The target was holo-[acyl-carrier-protein] synthase from Caldicellulosiruptor bescii.

Target sequence: MIFNIGIDVVEVDRFKDMKRFDEFLKRVFTSCELEYIKQKRYNPETIAGYFAAKEAVAKALSTGVVFCFKDIEIQKGKTGCPMVKLYNRAEALCFELGIKNIVVSISHQKSVAVAVAIAEK

Starting minibinder: SFTEEDVRELREVVTELQEAMARGGRVDAEDVREVLEAFSEGGAAALIRALRRAADSMRRRAQ

Backbone model:
């Protein structure tokens, strides 16, 4: 059963000449995500995609609660498909809401990244 | 590749979806399937169309 859907659109240019870039990355992304971003040589499209995915998941779970970005981790699955791992407040909210699964898809374009998250009971 | 018009239209339909959700609208499994299929196809037209149908469906349910 579908509990909710979250969608976000993020401009790629946001990450091309960002001030305090390292500070932003460390605040938003988990260590695992940063390792992957580094492997992709800090490609702005990759960063925008992961950020859009985290935002989409937050929206799919949100009932007015603000999550720490690091509580939502985007992982690379075996086939390269994005997967979601939740921690702390986000994980607790899933248990409270009876959410069994979250599916994420990311569309990477030159100018934008678009992400959708589907929360399922 | 998405044009500037595609991006504007996409942002509009996402806003419509978010407004419908705020009014209590919910997507069904068919809408979700179409959205996920559109992401797999990767074209702007397919994605915008699927999201618009989902937004319309949500508005109907929210009354």
């Amino acid at each position: 059963m579908i509990f909710n859907i979250g969608i976000d659109v993020v401009e790629v240019d946001r990450f091309k000449d960002m001030k305090r870039f390292d500070e932003f990355l460390k605040r938003v992304f988990t260590s695992c995500e940063l390792e992957y971003i580094k492997q992709k040589r800090y490609n702005p499209e990759t960063i925008a995609g992961y950020f859009a995915a985290k935002e989409a998941v937050a929206k799919a779970l949100s009932t007015g609660v603000v999550f720490c970005f690091k509580d939502i981790e985007i992982q690379k699955g075996k086939t390269g498909c994005p997967m979601v791992k939740l921690y702390n407040r986000a994980e607790a909210l899933c248990f409270e809401l009876g959410i069994k699964n979250i599916v994420v898809s990311i569309s990477h374009q030159k100018s934008v990244a678009v992400a959708v998250a589907i929360a399922e009971k | 590749s998405f044009t500037e018009e595609d991006v504007r239209e996409l942002r509009e339909v996402v806003t419509e979806l978010q407004e419908a959700m705020a009014r209590g609208g919910r997507v069904d499994a068919e809408d979700v399937r179409e959205v996920l299929e559109a992401f797999s196809e990767g074209g702007a037209a397919a994605l915008i169309r699927a999201l618009r149908r989902a937004a319309d469906s949500m508005r109907r349910r929210a009354q």

All the structures and binding effects described here came from computation rather than measurement.

The first mutant, V35F, was predicted to make the binder less sticky toward the target. In the starting design, V35 on the second helix rested against the target's V116. With phenylalanine there, the binder could not be placed reliably, perhaps because the ring was too bulky for the space. The starting design remained the template, the best design so far and the base for the next change.

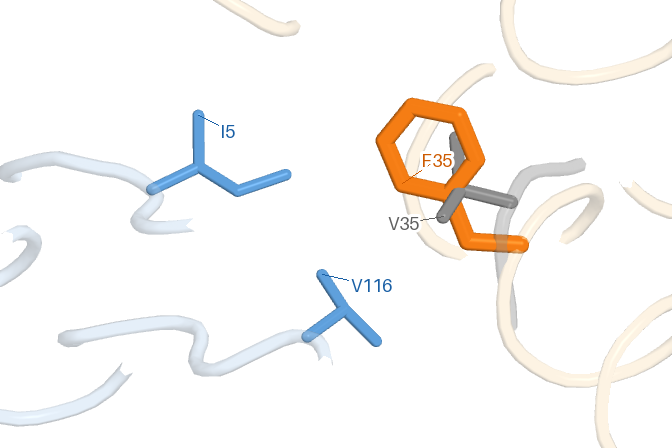
V35F near target I5 and V116, with the old side chain in gray, the new one in orange and target residues in blue. Each close-up shows one of several predicted models, with close polar atoms joined by dashes; a bond that most other predictions lack is treated as absent in the text.

A mutant combining S1G, R11I, Q18E and R26D was set against the template, and its predicted binding was inferior. The binder's S1, Q18 and R26 had only grazed the target, but R11 on the first helix had leaned on target V9 and formed a salt bridge with target E11. Isoleucine cannot keep that bridge, a plausible cost, although the simultaneous changes and an uncertain bound structure left the cause open.

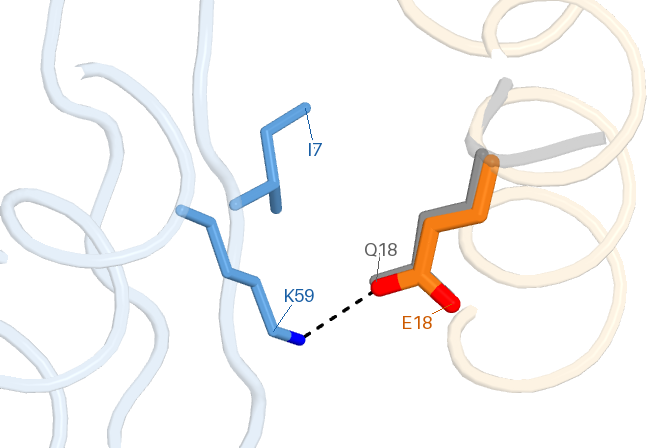
Q18E beside the target's I7 and K59.

With F39Y, the binder's modelled hold on the target loosened. F39, on the second helix, had lain across the target's strand residues S105 to S107 and V114 to V116. Tyrosine adds only a hydroxyl, yet no dependable binding position emerged, suggesting there was little room at the tip of the ring.

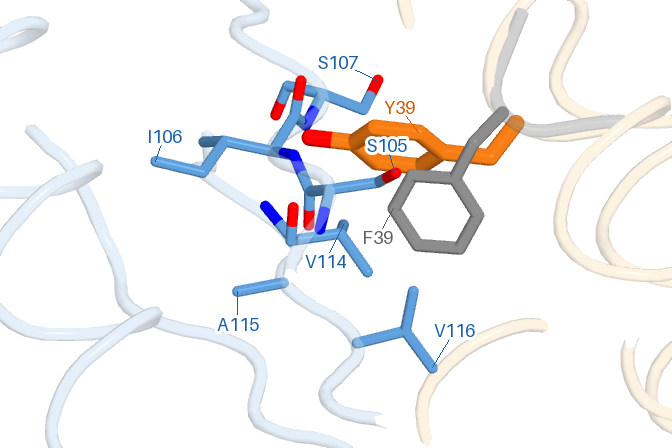
F39Y laid onto the template's pose, with target S105 to S107 and V114 to V116.

When Q18E was made alone, the binder was predicted to bind far better. Glutamine at this first-helix position had merely brushed the target's I7 and K59. Glutamate is similar in size but negatively charged, and it formed a salt bridge with K59, the likely source of the gain. The binder's L36 also settled against target V103. This mutant became the template, showing that a useful change had been hidden in the earlier losing combination.

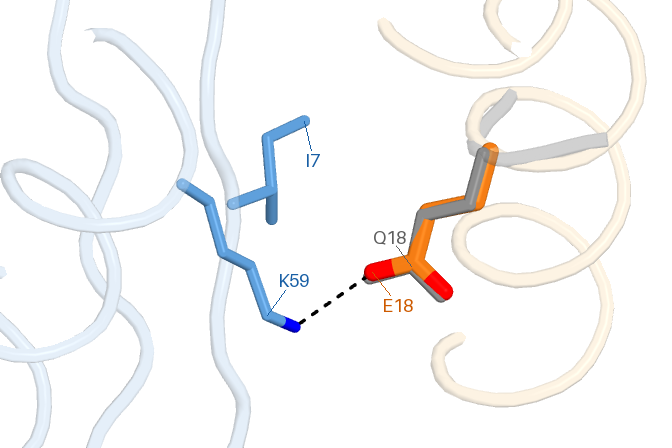
Q18E with the target's I7 and K59.

The computation placed L10R far below the template. L10, on the first helix, had nestled against the target's V9 and V114. Arginine brought a long, charged side chain to that greasy patch, which probably explains why no convincing complex was found.

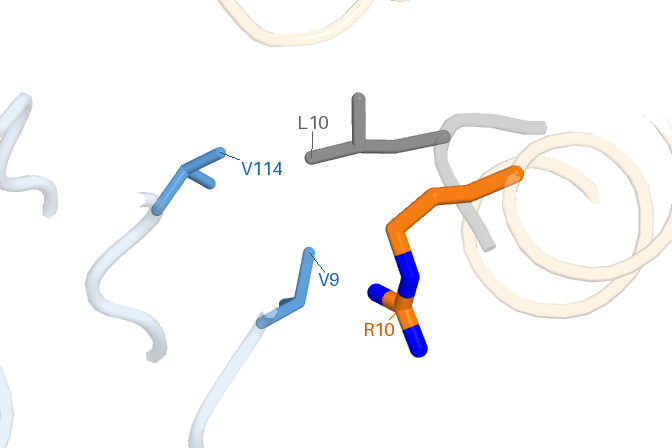
L10R near the target's V9 and V114.

R26L left the binder no more or less sticky in the prediction. This loop arginine had only skimmed the target's F3, and leucine made no lasting contact, so the position seemed to contribute little. A new hydrogen bond from the binder's R11 to the backbone of target V9 brought no clear advantage, and the change was not kept.

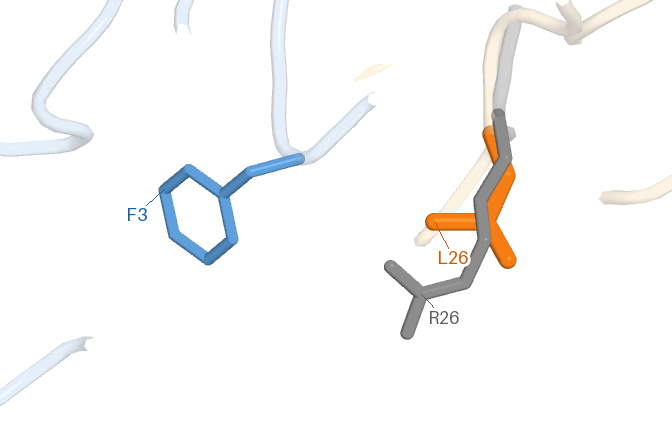
R26L and the target's F3.

Compared with the template, the S1L mutant showed far inferior predicted binding. The binder's first residue went from lightly touching target Q109 to resting on target K110. Its F2 also met target V112, and its G42 backbone made a hydrogen bond to target Q109. These added contacts did not explain the drop.

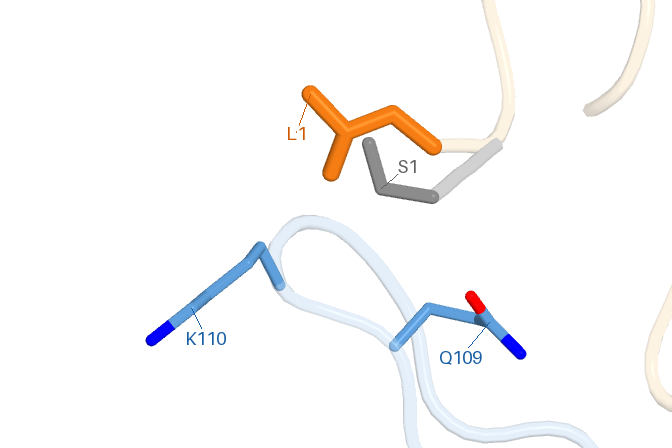
S1L beside the target's Q109 and K110.

With R11P, E18R, R26E and A29F together, the computed hold weakened greatly, and the binder's placement became uncertain. Its R26 and A29 had been marginal contacts, but R11 and E18 had formed the salt bridges to target E11 and K59. Proline removes the charge and tends to disrupt a helix, while arginine at 18 would face a like charge in K59. Either could have hurt, though neither was tested alone.

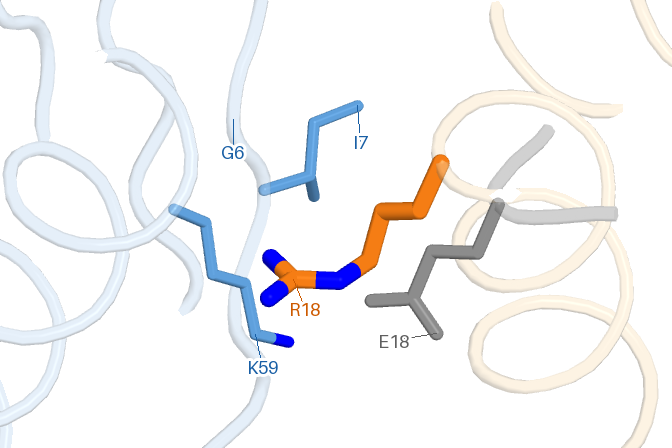
E18R laid onto the template's pose, with target G6, I7 and K59.

Given F2Y, the binder was expected to bind about equally well. Either ring, in the binder's opening loop, lay against target Q109, so the hydroxyl appeared to be tolerated. Nearby and distant contacts shifted to no net effect: among them, the binder's V35 reached target I5 while its L36 left target V103. The template kept phenylalanine.

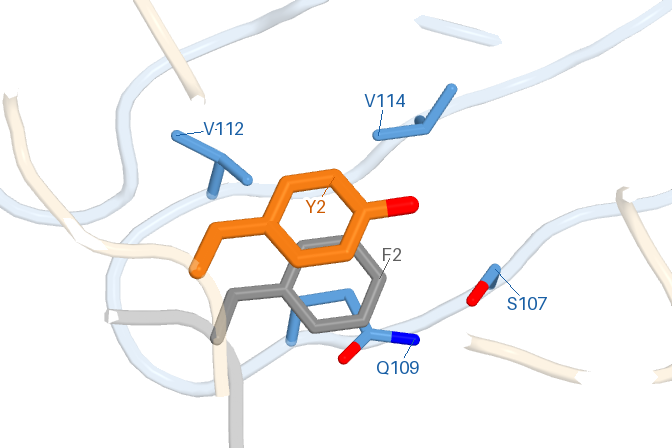
F2Y among the target's S107, Q109, V112 and V114.

V32A came out roughly level with the template in predicted binding. Alanine at this second-helix position still touched the target's I2 and I118, as valine had, suggesting that a small nonpolar side chain was enough. The template stayed as it was.

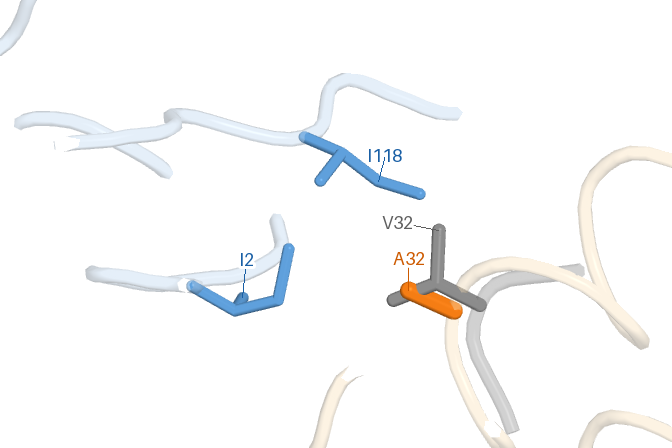
V32A next to the target's I2 and I118.

V27W made the modelled binder far less sticky. Valine, in the loop between the first two helices, had sat against target I5. Tryptophan reached target I7 as well, but the binder's V14, V32 and L36 lost their respective contacts with target I7, I118 and V103. The large ring may have gained its own contact by prying the helices away.

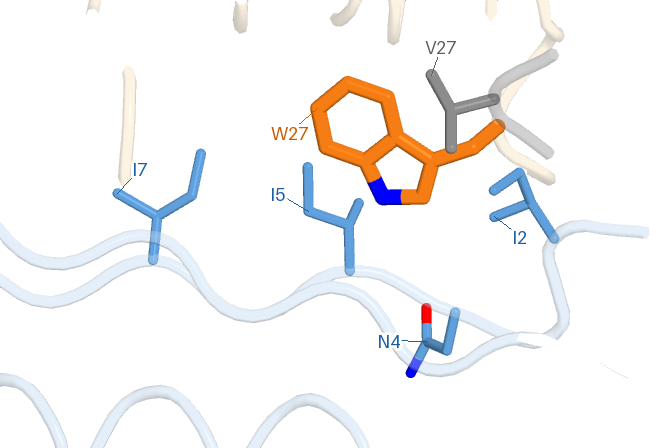
V27W with the target's I2, N4, I5 and I7.

The F39N mutant was weighed against the template, and its predicted binding was superior. Where phenylalanine had simply covered the target's strands, asparagine made hydrogen bonds to the backbone of S105 and V114 and to the S105 side chain, while still touching V116. Its small amide probably satisfied polar groups that a ring could not. The binder's L36 also gained contact with target V116, and its G42 backbone bonded to target Q109. This became the template, carrying Q18E and F39N.

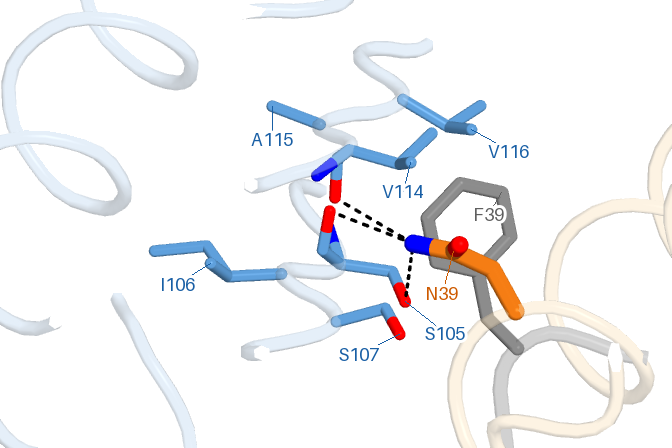
F39N against target S105 to S107 and V114 to V116.

With S1L on this new template, the predicted grip slackened. Leucine now only brushed the target's Q109 and K110, little different from serine's glancing contact with Q109. A greasy side chain may be a poor match for that polar edge, but the contacts again gave no clear reason.

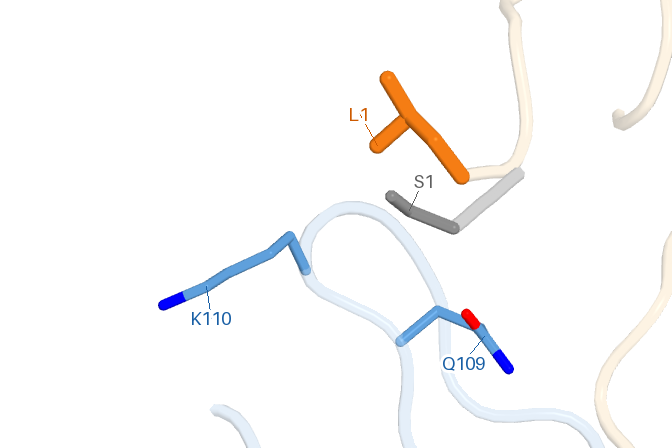
S1L near the target's Q109 and K110.

When F2Y was tried again, the binder was predicted to bind about as well as the template. Tyrosine kept the ring's contacts with target Q109 and V112 and added V114, while L47 on the binder's third helix lost touch with that same valine. The trade may have cancelled out, and it was not carried forward.

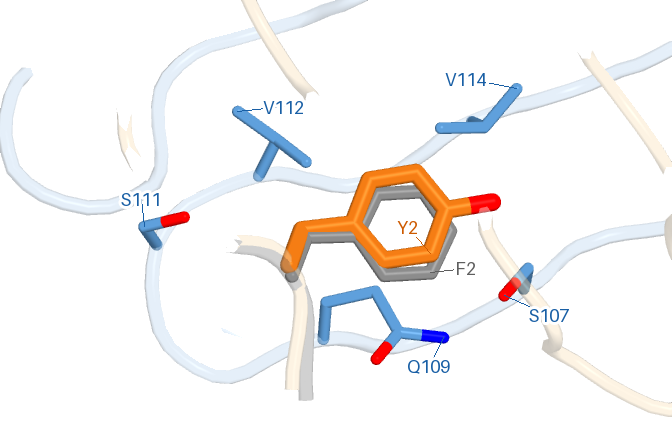
F2Y with the target's S107, Q109, S111, V112 and V114.

The prediction put the combination of R11K, V32A, R33Y and V35I above the template. Lysine at 11 preserved the contact with target V9 and the salt bridge to target E11. On the second helix, R33 had made no lasting contact, whereas tyrosine lay against the target's I2, I118 and E120 and hydrogen-bonded to E120, a good use of a ring with a polar tip. Alanine at 32 kept target I118 but gave up I2, and isoleucine at 35 reached target I5 as well as V116.

Elsewhere, the binder's A29 met target I2 and its L36 engaged target V104 and S105, while its L17, M21 and L51 came away from the target's I5 and I7 strand. A closer fit along the second helix seemed the likely benefit, though no single change could take the credit. All four entered the template.

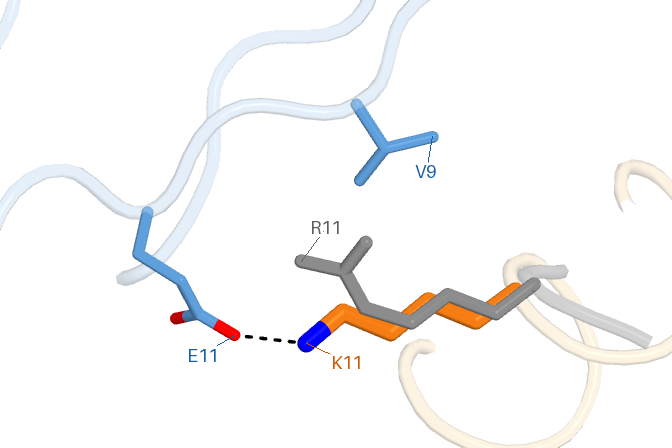
R11K beside the target's V9 and E11.

V27E rendered the binder far less sticky in the computation. Glutamate gave up valine's contact with target I5 and found no stable partner, and the binder's neighboring A29 slipped off target I2. Together with the tryptophan result, this suggested that the loop needed a side chain both compact and nonpolar.

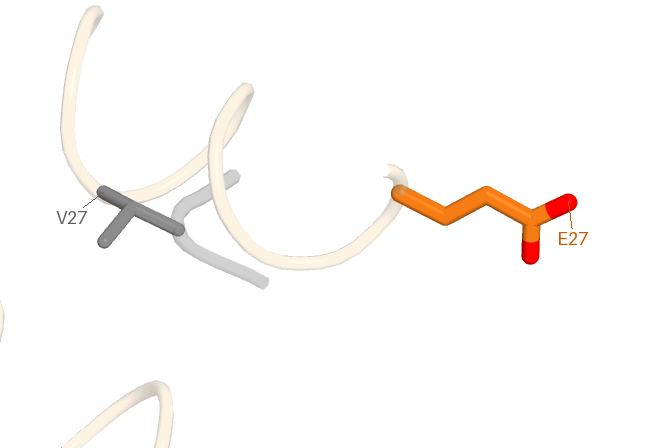
V27E, with the old binder laid onto the new pose.

A mutant carrying E18Q, Y33R, N39A and A55V was compared with the template, and its computed binding was inferior. Glutamine at 18 exchanged the salt bridge with target K59 for a hydrogen bond to the backbone of target I7. Arginine at 33 only grazed target I118, and alanine at 39 still touched target V116 but lost asparagine's hydrogen bonds. Position 55, on the third helix, stayed out of the interface. The lost polar pairings probably outweighed new contacts from the binder's M21 and R26, though their separate costs were unknown.

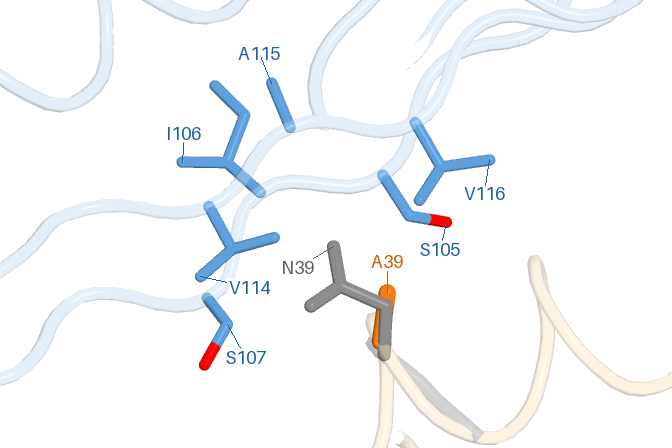
N39A with target S105 to S107 and V114 to V116.

With S1D, L10F, Y33L and S40P, the predicted hold loosened sharply. Aspartate at 1 hydrogen-bonded to the backbone of target K110, and phenylalanine at 10 spread across target I7, V9 and V114. However, leucine at 33 kept none of tyrosine's contacts, the binder's A29 left target I2, and its L36 lost the packing against target V104 and the hydrogen bond to S105. Proline at 40 hardly met the target but may have distorted the second helix. The damage could not be pinned on any one change.

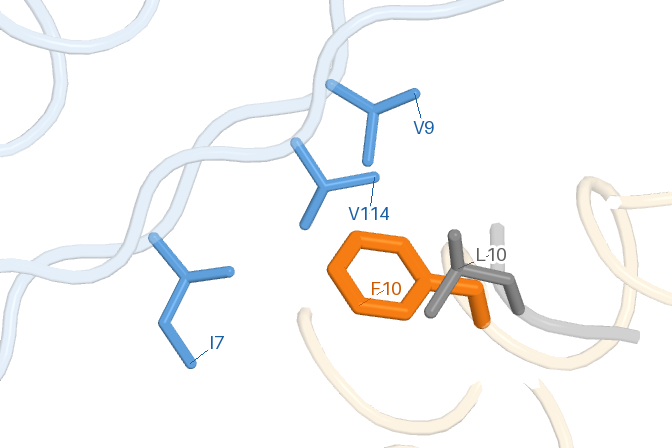
L10F among the target's I7, V9 and V114.

The best design overall carried R11K, Q18E, V32A, R33Y, V35I and F39N. It was predicted to bind far better than the starting design, and its interface was modelled with confidence.

Final minibinder: SFTEEDVRELKEVVTELEEAMARGGRVDAEDAYEILEANSEGGAAALIRALRRAADSMRRRAQ

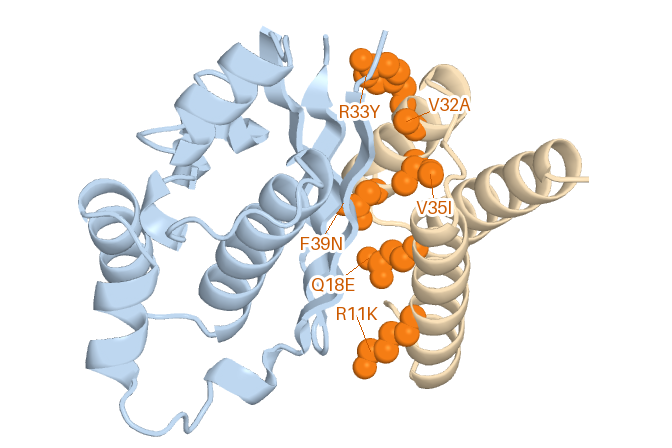
The final complex, with the target in pale blue, the binder in pale orange and side chains that differ from the start as orange spheres.

For this target, the predictions favored a binder that covered the greasy strands with modestly sized side chains and gave nearby polar groups a partner. On the binder's first helix, that meant V7, L10 and V14 against target V112, V9 and I7, along with lysine or arginine at 11 for target E11 and glutamate at 18 for target K59. In the following loop, valine at 27 suited target I5.

On the second helix, the predictions favored asparagine at 39, bonding to the target's backbone at S105 and V114. The best design surrounded it with aliphatic I35 and L36 against target V116, and placed Y33 by target I2, I118 and E120, although the changes at 33 and 35 were only tested in groups. Binder positions 2, 26 and 32 tolerated the single changes tried.

The predictions argued against large rings at binder positions 27 and 35, tyrosine at 39, charges at the nonpolar positions 10 and 27, and leucine at 1. Combinations that removed a salt bridge or put proline in a helix also fared poorly. Extra contacts alone were an unreliable guide: the clearest predicted gains came from matching a charge or a hydrogen-bonding group to what the target offered.